# A minibinder against Mediator subunit 31

The starting design was a 66-residue minibinder that laid its second helix across a helical face of Mediator of RNA polymerase II transcription subunit 31, from leotiomyceta.

Target sequence: MTTTTTPTRFELELEFVSMLASPTYLSYLASTKILQQPQFVAYLDYLQYWTRPPYVQYLVYPVATLHVLELLQREDFRKDILNPQVVSKLAEELLEGSKRRS

Starting design: SLGGEHLAEYREQLAVLRKQLAASSSSAERADLRRQIREVEQPRFDEMMGVLKKMIEDFANGNLTN

Folding the sequences together gives this model.
Amino acid sequence: MTTTTTPTRFELELEFVSMLASPTYLSYLASTKILQQPQFVAYLDYLQYWTRPPYVQYLVYPVATLHVLELLQREDFRKDILNPQVVSKLAEELLEGSKRRS
Amino acid sequence: SLGGEHLAEYREQLAVLRKQLAASSSSAERADLRRQIREVEQPRFDEMMGVLKKMIEDFANGNLTN
């Protein structure tokens, strides 16, 4: 009997958390009403476990990813990213700061 | 619902476009590459939204025990 590859909860959560480092994904999320749902905010609090070993070691961009994950806990940030210009500015900062040569 | 080969194809498509974007110095080419990246991302974002809603529902019902 061979095991079939169905994504585990761990793999699905890793994928979602990793997408948070994508400013276009943040803009996508802002275009929905999910940011306003208390269940989503509680779920983000649960996802804070990605800040700790060994989970943090699986993140390709841990600084950017965890920064956005932390910011999403703040109501003022969730309101700010409803403005597309705020997301555009964040996108420049995240992309420039993660791998730029001066 | 999420297939591993679809994820690999998605990541490969994005890696190529992002590498091209990093190498580009043309303002027009960069704008077009960003547009192409967005077009690749949109279907994946929609798929992940469905998954995310299910994961939140499972969490709210106490079905996440990791």

Along that helix, binder Phe45, Met48, Met49, Val51, Leu52, Met55, Ile56 and Phe59 formed a hydrophobic stripe against a surface rich in aromatic residues. Beside it, binder Arg11 and Arg44 made salt bridges to target Glu15. All structures and binding outcomes here were computed, and none was measured. Each round added substitutions to the best design so far, called the baseline.

## The edge around target Arg9 and Glu15

Round 1 tried L2F/L7F. Binder Leu2, in the N-terminal loop, had grazed target Pro7, and Leu7, in the binder's first helix, had rested on target Glu15. Against the starting design, predicted binding was far stronger, and this became the baseline. Binder Phe7 stayed on target Glu15, binder Phe2 found no steady partner, and binder Arg44 gained contact with target Met19. These small changes did not explain so large a gain.

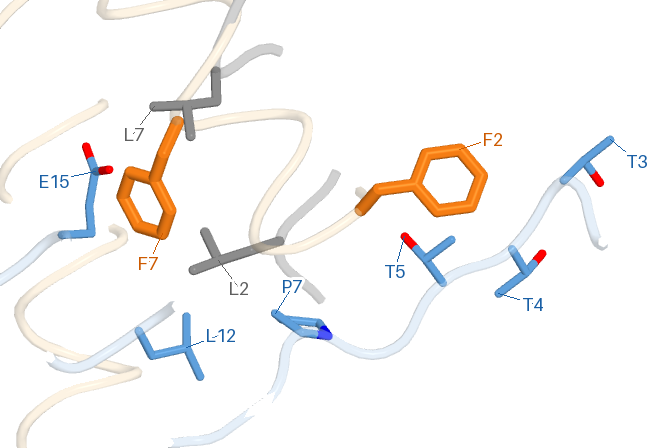
L2F/L7F near target Pro7, Leu12 and Glu15, with old side chains in gray, new ones in orange and target residues in blue. In every panel, a dashed line is a polar contact in that particular model; the text counts only contacts that most of the models share.

Round 2 tried F7L/R44Y. Binder Phe7 had touched target Glu15, while binder Arg44 had paired with that glutamate and leaned on target Met19. The model expected binding to rise, and the baseline became the starting design plus L2F/R44Y. Binder Tyr44 hydrogen-bonded to target Glu15 and lay against it and Met19, and binder Phe2 now reached target Arg9. Tyrosine plausibly suited this mixed patch by offering a hydroxyl to the acid and a ring to the methionine, though the substitutions were not tested separately.

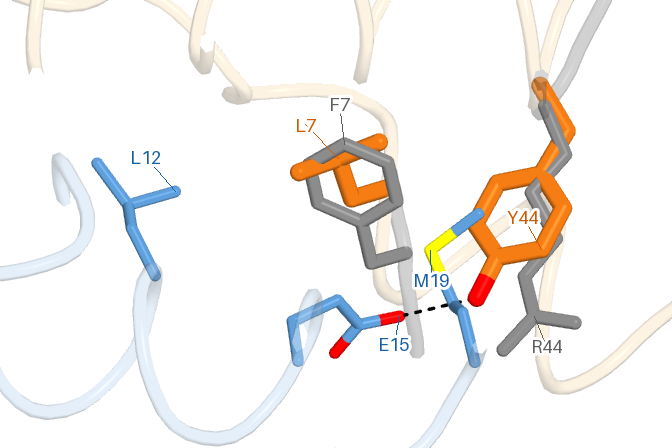
F7L/R44Y beside target Leu12, Glu15 and Met19.

Round 3 tried F2D/M55Y. Binder Phe2 had covered target Arg9 and Leu12, and binder Met55 had touched target Leu12 and Glu13, with a backbone hydrogen bond to Arg9. Following these substitutions, the design was predicted to bind more weakly than the baseline. Binder Tyr55 reached further, to target Tyr43, but lost the hydrogen bond, and binder Asp2 only grazed target Leu12. A charge beside that leucine, or crowding by the ring, may have been responsible.

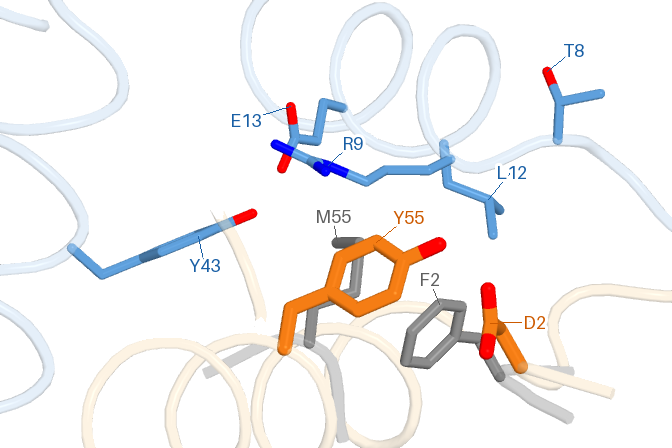
F2D/M55Y beside target Arg9, Leu12, Glu13 and Tyr43.

## The aromatic face and its rim

Round 4 tried F45L/I56S. Binder Phe45 had nestled among target Met19, Thr24, Tyr25 and Tyr28, and binder Ile56 against target Gln39, Phe40 and Tyr43. For this variant, modelled association was disfavored relative to the baseline. Binder Leu45 lost target Met19 and Thr24, and binder Ser56 lost target Gln39. The smaller side chains probably buried less nonpolar surface.

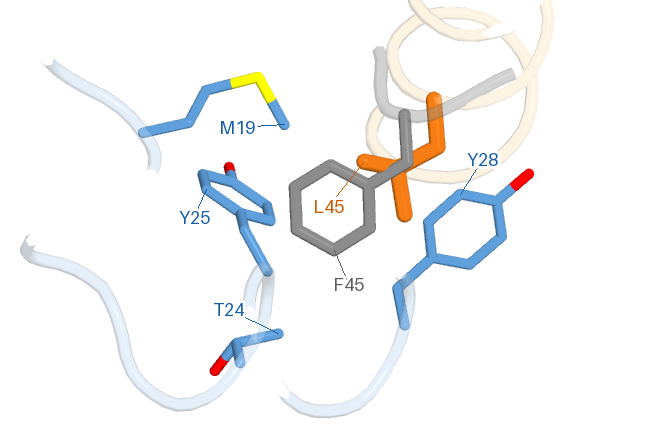
F45L among target Met19, Thr24, Tyr25 and Tyr28.

Round 5 tried Q42M/D58L on the second helix. Binder Gln42 had brushed target Tyr28, and binder Asp58 had formed a salt bridge with target Arg9. Compared with the baseline, predicted binding was about equivalent, and the pair was not kept. Neither new residue held a steady contact, suggesting that the salt bridge was worth little.

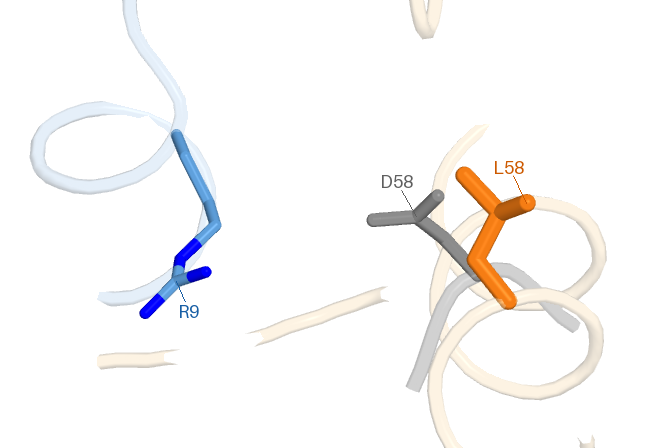
D58L near target Arg9.

Round 6 tried D46E/L64Q. Binder Asp46 had hydrogen-bonded to target Tyr28, and Leu64, in the binder's tail, had rested on target Tyr46. The model expected binding to hold, and the baseline stayed. Binder Glu46 only skimmed its tyrosine and binder Gln64 had no steady partner, so both original contacts appeared dispensable.

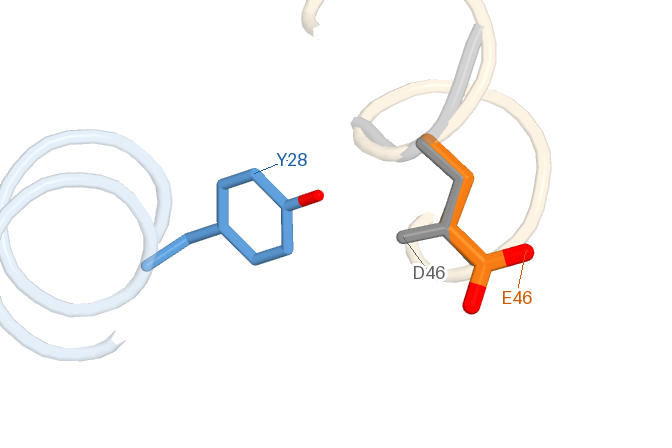
D46E near target Tyr28.

Round 7 tried Y44L/F45D. Binder Tyr44 had spanned target Glu15 and Met19, and binder Phe45 the patch from target Met19 to Tyr28. With these changes, the design was expected to bind more weakly than the baseline. Binder Leu44 kept only target Met19, while binder Asp45 kept target Tyr25 and Tyr28. Losing either the hydrogen bond to the glutamate or aromatic packing could have explained the drop.

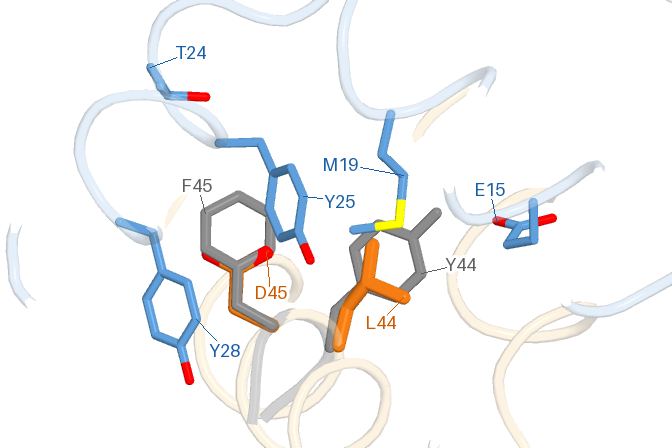
Y44L/F45D beside target Glu15, Met19, Tyr25 and Tyr28.

## The middle of the hydrophobic stripe

Round 8 tried V51Y/I56F. Binder Val51 had touched target Leu12, and binder Ile56 target Gln39, Phe40 and Tyr43. For the binder carrying both, computed association was heavily disfavored relative to the baseline. The rings kept those partners, and binder Tyr51 added target Pro7, but binder Phe2 and Leu7 lost their contacts. The extra bulk may have displaced the binder's N-terminal segment.

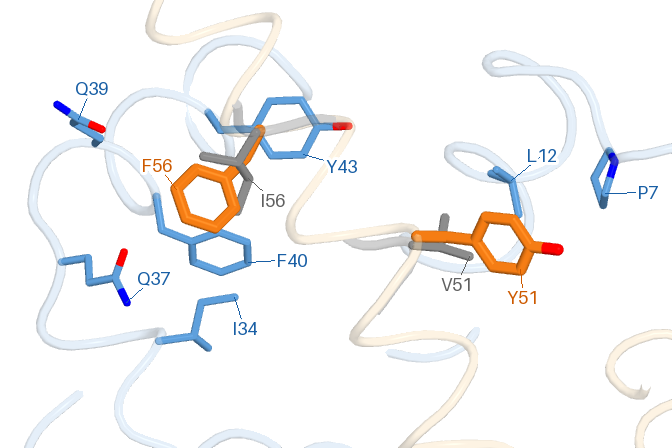
V51Y/I56F beside target Pro7, Leu12, Gln39, Phe40 and Tyr43.

Round 9 tried E5D/D58E. Binder Glu5, a loop residue, had brushed target Thr4, Thr6 and Pro7, and binder Asp58 had paired with target Arg9. Against the baseline, predicted binding was equivalent, and neither change was retained. Binder Asp5 remained peripheral and binder Glu58 lost the salt bridge. A new hydrogen bond from binder Asn66 to target Arg9 perhaps compensated.

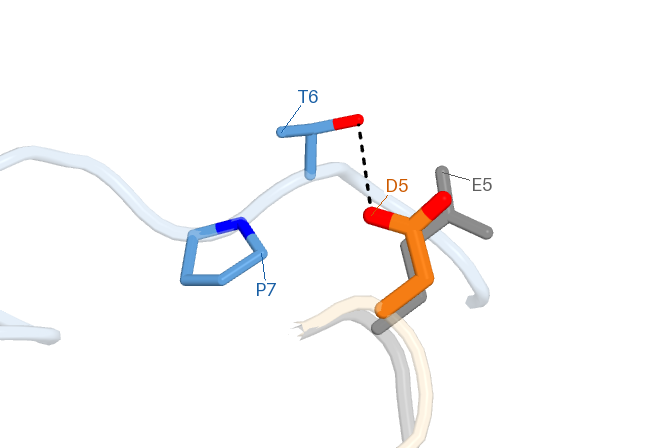
E5D near target Thr6 and Pro7.

Round 10 tried L7Q/L52H. Binder Leu7 had rested on target Glu15, and binder Leu52 had sat among target Phe16, Ile34 and Tyr43. The model expected binding to fall far below the baseline. Binder Gln7 hydrogen-bonded to target Glu15, and binder His52 to target Tyr25, but the histidine lost target Ile34 and Tyr43. The new bonds probably could not repay the cost of putting a polar group in a hydrophobic pocket.

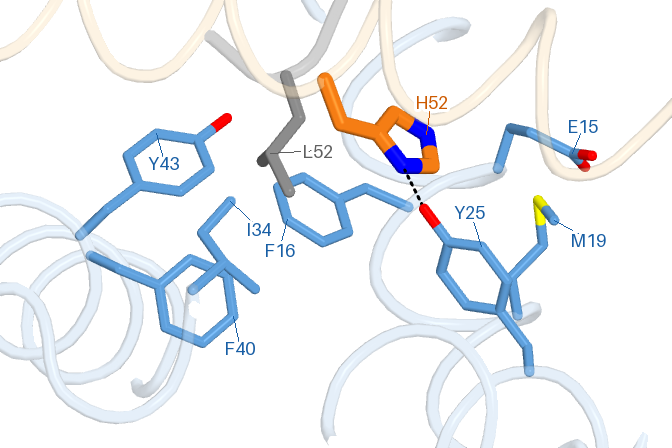
L52H among target Phe16, Tyr25, Ile34 and Tyr43.

Round 11 tried E5D/I56V. Binder Glu5 had skimmed the target's N-terminal loop, and binder Ile56 had met target Gln39, Phe40 and Tyr43. Afterwards, the design was predicted to bind about as strongly as before, so the baseline stood. Binder Asp5 hydrogen-bonded to target Thr6. Binder Val56 kept the isoleucine's partners, likely because it is similarly nonpolar and beta-branched.

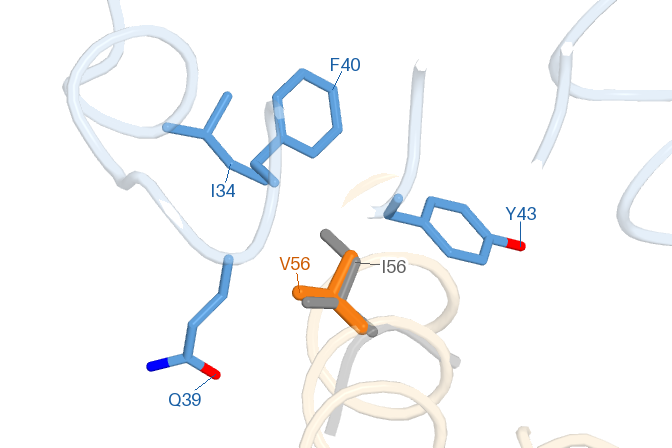
I56V beside target Ile34, Gln39, Phe40 and Tyr43.

## The ends and flanks of the stripe

Round 12 tried E41Y/F59Y. Binder Glu41 had hydrogen-bonded to target Thr24, and binder Phe59 had lain against target Ala42, Tyr43 and Tyr46. For this variant, predicted association was less favorable than for the baseline. Binder Tyr41 traded the hydrogen bond for simple packing, and binder Tyr59 kept the same neighbors. The lost bond or a partly buried hydroxyl could have carried the cost.

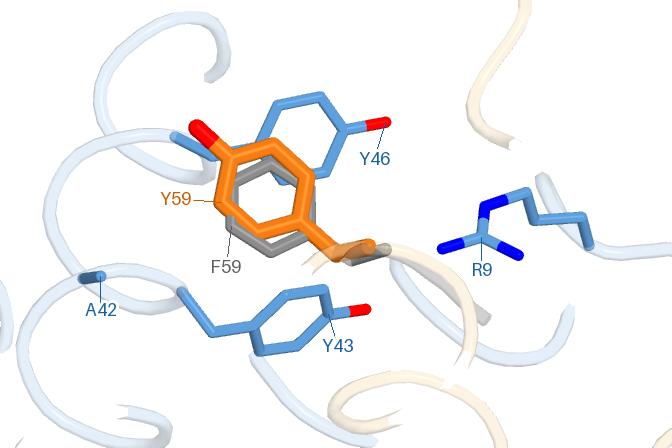
F59Y beside target Ala42, Tyr43 and Tyr46.

Round 13 tried Y44S/E57S. Binder Tyr44 had engaged target Glu15 and Met19, whereas binder Glu57 had no steady contact. Compared with the baseline, predicted binding was far weaker. Binder Ser44 hardly reached target Met19, binder Ser57 stayed unengaged, and binder Phe2 lost its contacts. Removing the tyrosine was the likelier cause, although serines may also have destabilized the helix.

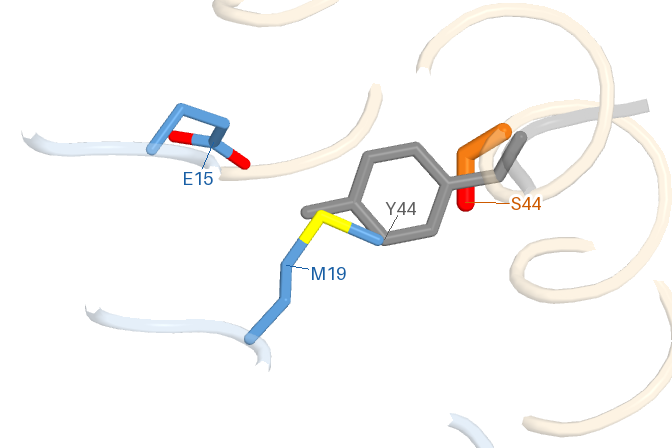
Y44S beside target Glu15 and Met19.

Round 14 tried F2M/Q42D. Binder Phe2 had covered target Arg9 and Leu12, and binder Gln42 had grazed target Tyr28. The model expected binding to stay level, and the baseline was kept. Binder Asp42 made no steady contact, while binder Met2 retained target Leu12, which was perhaps enough.

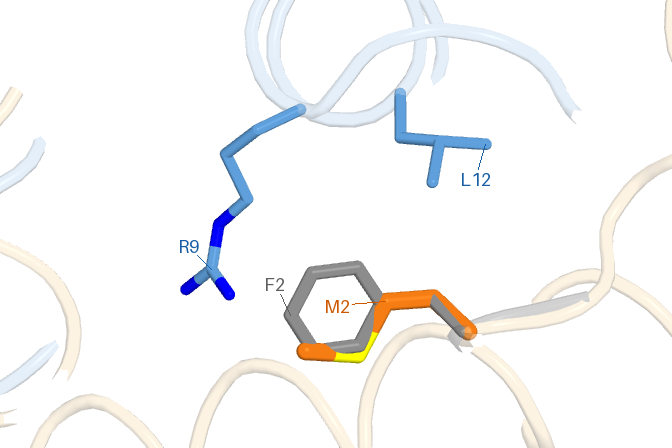
F2M beside target Arg9 and Leu12.

Round 15 tried Y44F/F59I. Binder Tyr44 had bonded to target Glu15 and touched Met19, and binder Phe59 had spanned target Ala42, Tyr43 and Tyr46. Following these substitutions, the design was predicted to bind far more weakly than the baseline. Binder Phe44 kept only target Met19, and binder Ile59 only target Tyr43. Both the missing hydroxyl and the reduced packing plausibly contributed.

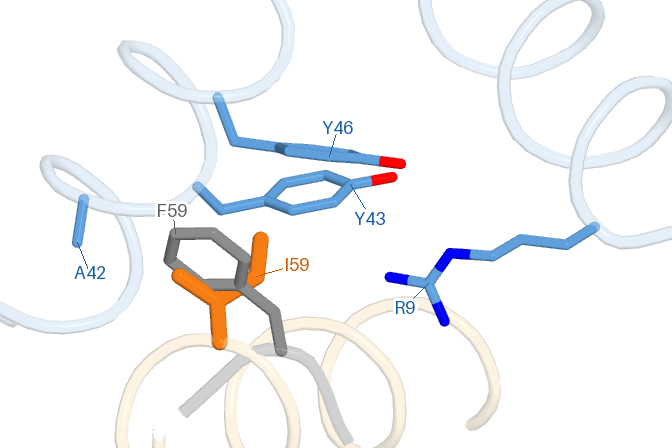
F59I beside target Ala42, Tyr43 and Tyr46.

Round 16 tried M49V/N63D. Binder Met49 had stretched across target Tyr28, Thr32 and Ile34, and Asn63, in the binder's tail, had brushed target Arg9. For the binder carrying both, modelled association was disfavored relative to the baseline. Binder Val49 touched only target Tyr28, and binder Asp63 had no steady partner. Valine was probably too short for the site.

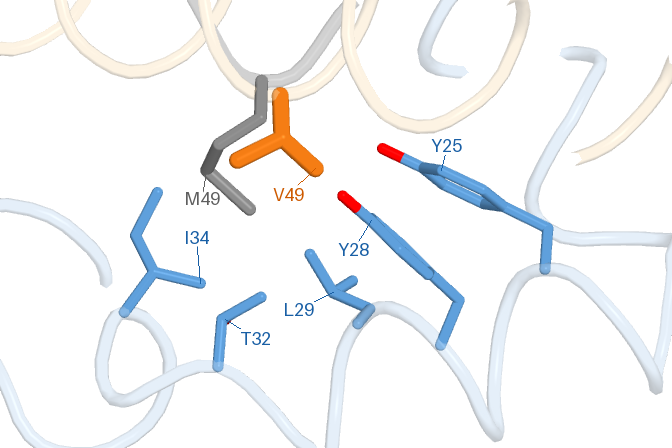
M49V beside target Tyr28, Thr32 and Ile34.

Round 17 tried F45L/I56L. Binder Phe45 had filled the patch from target Met19 to Tyr28, and binder Ile56 had met target Gln39, Phe40 and Tyr43. Against the baseline, predicted binding was weaker. Binder Leu56 added target Ile34, but binder Leu45 again lost target Met19 and Thr24. As in round 4, binder Glu41 and Asp46 lost their hydrogen bonds, suggesting that F45L unsettled its neighbors.

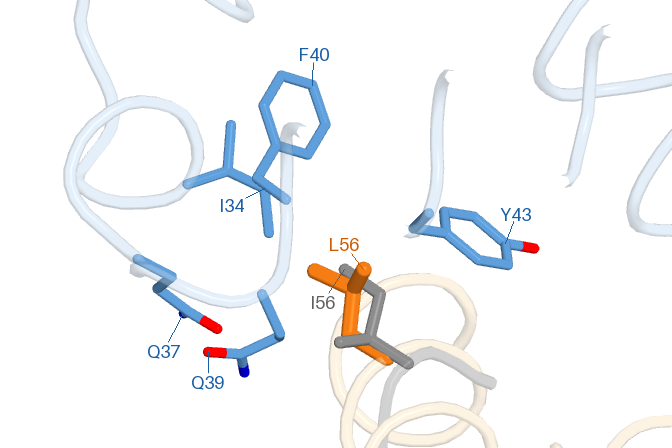
I56L beside target Ile34, Gln39, Phe40 and Tyr43.

Round 18 tried F2L/F45D. Binder Phe2 had touched target Arg9 and Leu12, and binder Phe45 target Met19, Thr24, Tyr25 and Tyr28. The model expected binding to hold, leaving the baseline in place. Binder Leu2 kept the same partners. Binder Asp45 retained the tyrosines and, unlike leucine there, a backbone hydrogen bond to target Tyr28, which may explain why it was tolerated. This pointed to Y44L as the likelier cost in round 7.

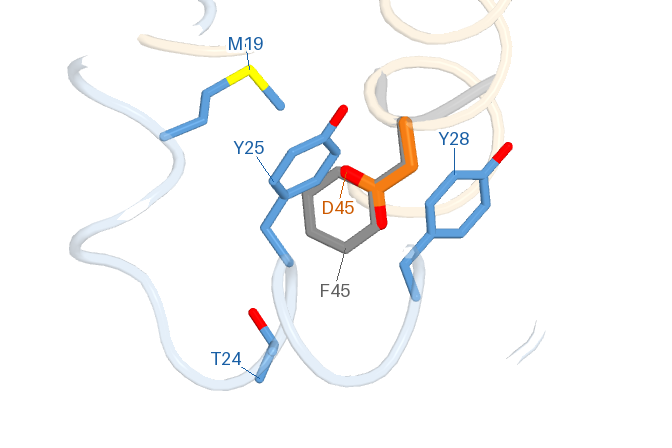
F45D among target Met19, Thr24, Tyr25 and Tyr28.

Round 19 tried D58S/F59L. Binder Asp58 had paired with target Arg9, and binder Phe59 had covered target Ala42, Tyr43 and Tyr46. With these changes, the design was predicted to bind about as strongly as before, and the baseline stayed. Binder Ser58 lost the salt bridge. Binder Leu59 still reached target Tyr43 and Tyr46, so it seemingly replaced the ring better than isoleucine had.

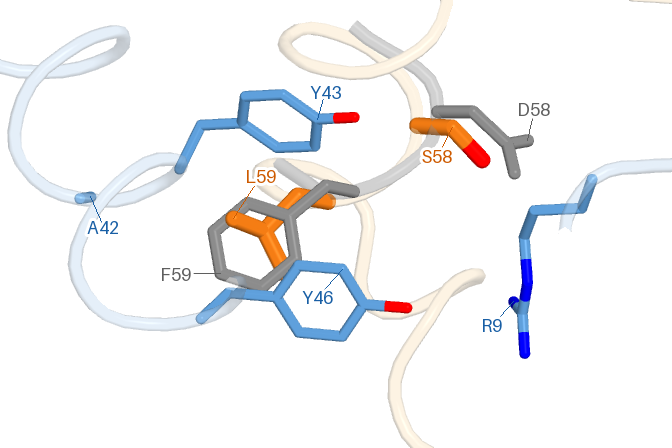
D58S/F59L beside target Arg9, Ala42, Tyr43 and Tyr46.

## The whole interface

The best design came from round 2. It differed from the start by L2F/R44Y and was predicted to bind far more strongly, with a confidently modelled interface.

Final design: SFGGEHLAEYREQLAVLRKQLAASSSSAERADLRRQIREVEQPYFDEMMGVLKKMIEDFANGNLTN

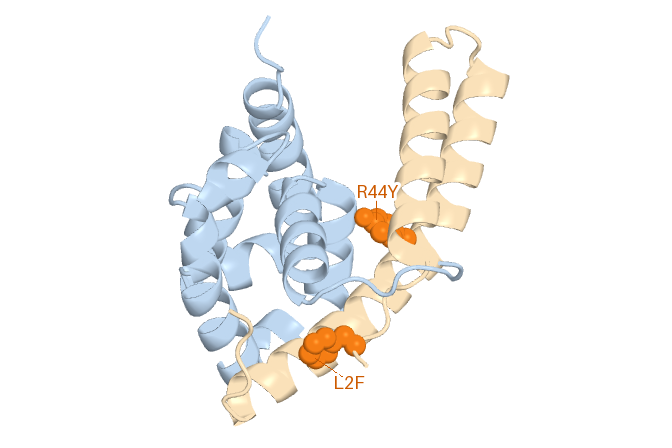
The final complex, with the target in pale blue, the binder in pale orange and the L2F/R44Y side chains as orange spheres.

Because substitutions came in pairs, preferences at single positions remained inferences. The predictions most consistently favored tyrosine at binder position 44, serving both target Glu15 and Met19. Along the binder's stripe, they favored a long nonpolar side chain at 49, leucine at 52, isoleucine or valine at 56, and phenylalanine or leucine at 59. Binder position 45 accepted phenylalanine or aspartate, and position 2 accepted phenylalanine, methionine or leucine. Binder Arg11 and Met48 also contacted the target but were never varied.

The predictions disfavored binders with larger rings at 51, 55 or 56, polar residues at 52 or 56, leucine at 45, or any tested replacement of Tyr44. They were largely indifferent to the changes tried at binder positions 5, 42, 46, 58 and 64. Overall, they favored a closely fitted hydrophobic stripe with a tyrosine at its edge over added bulk or extra polar contacts.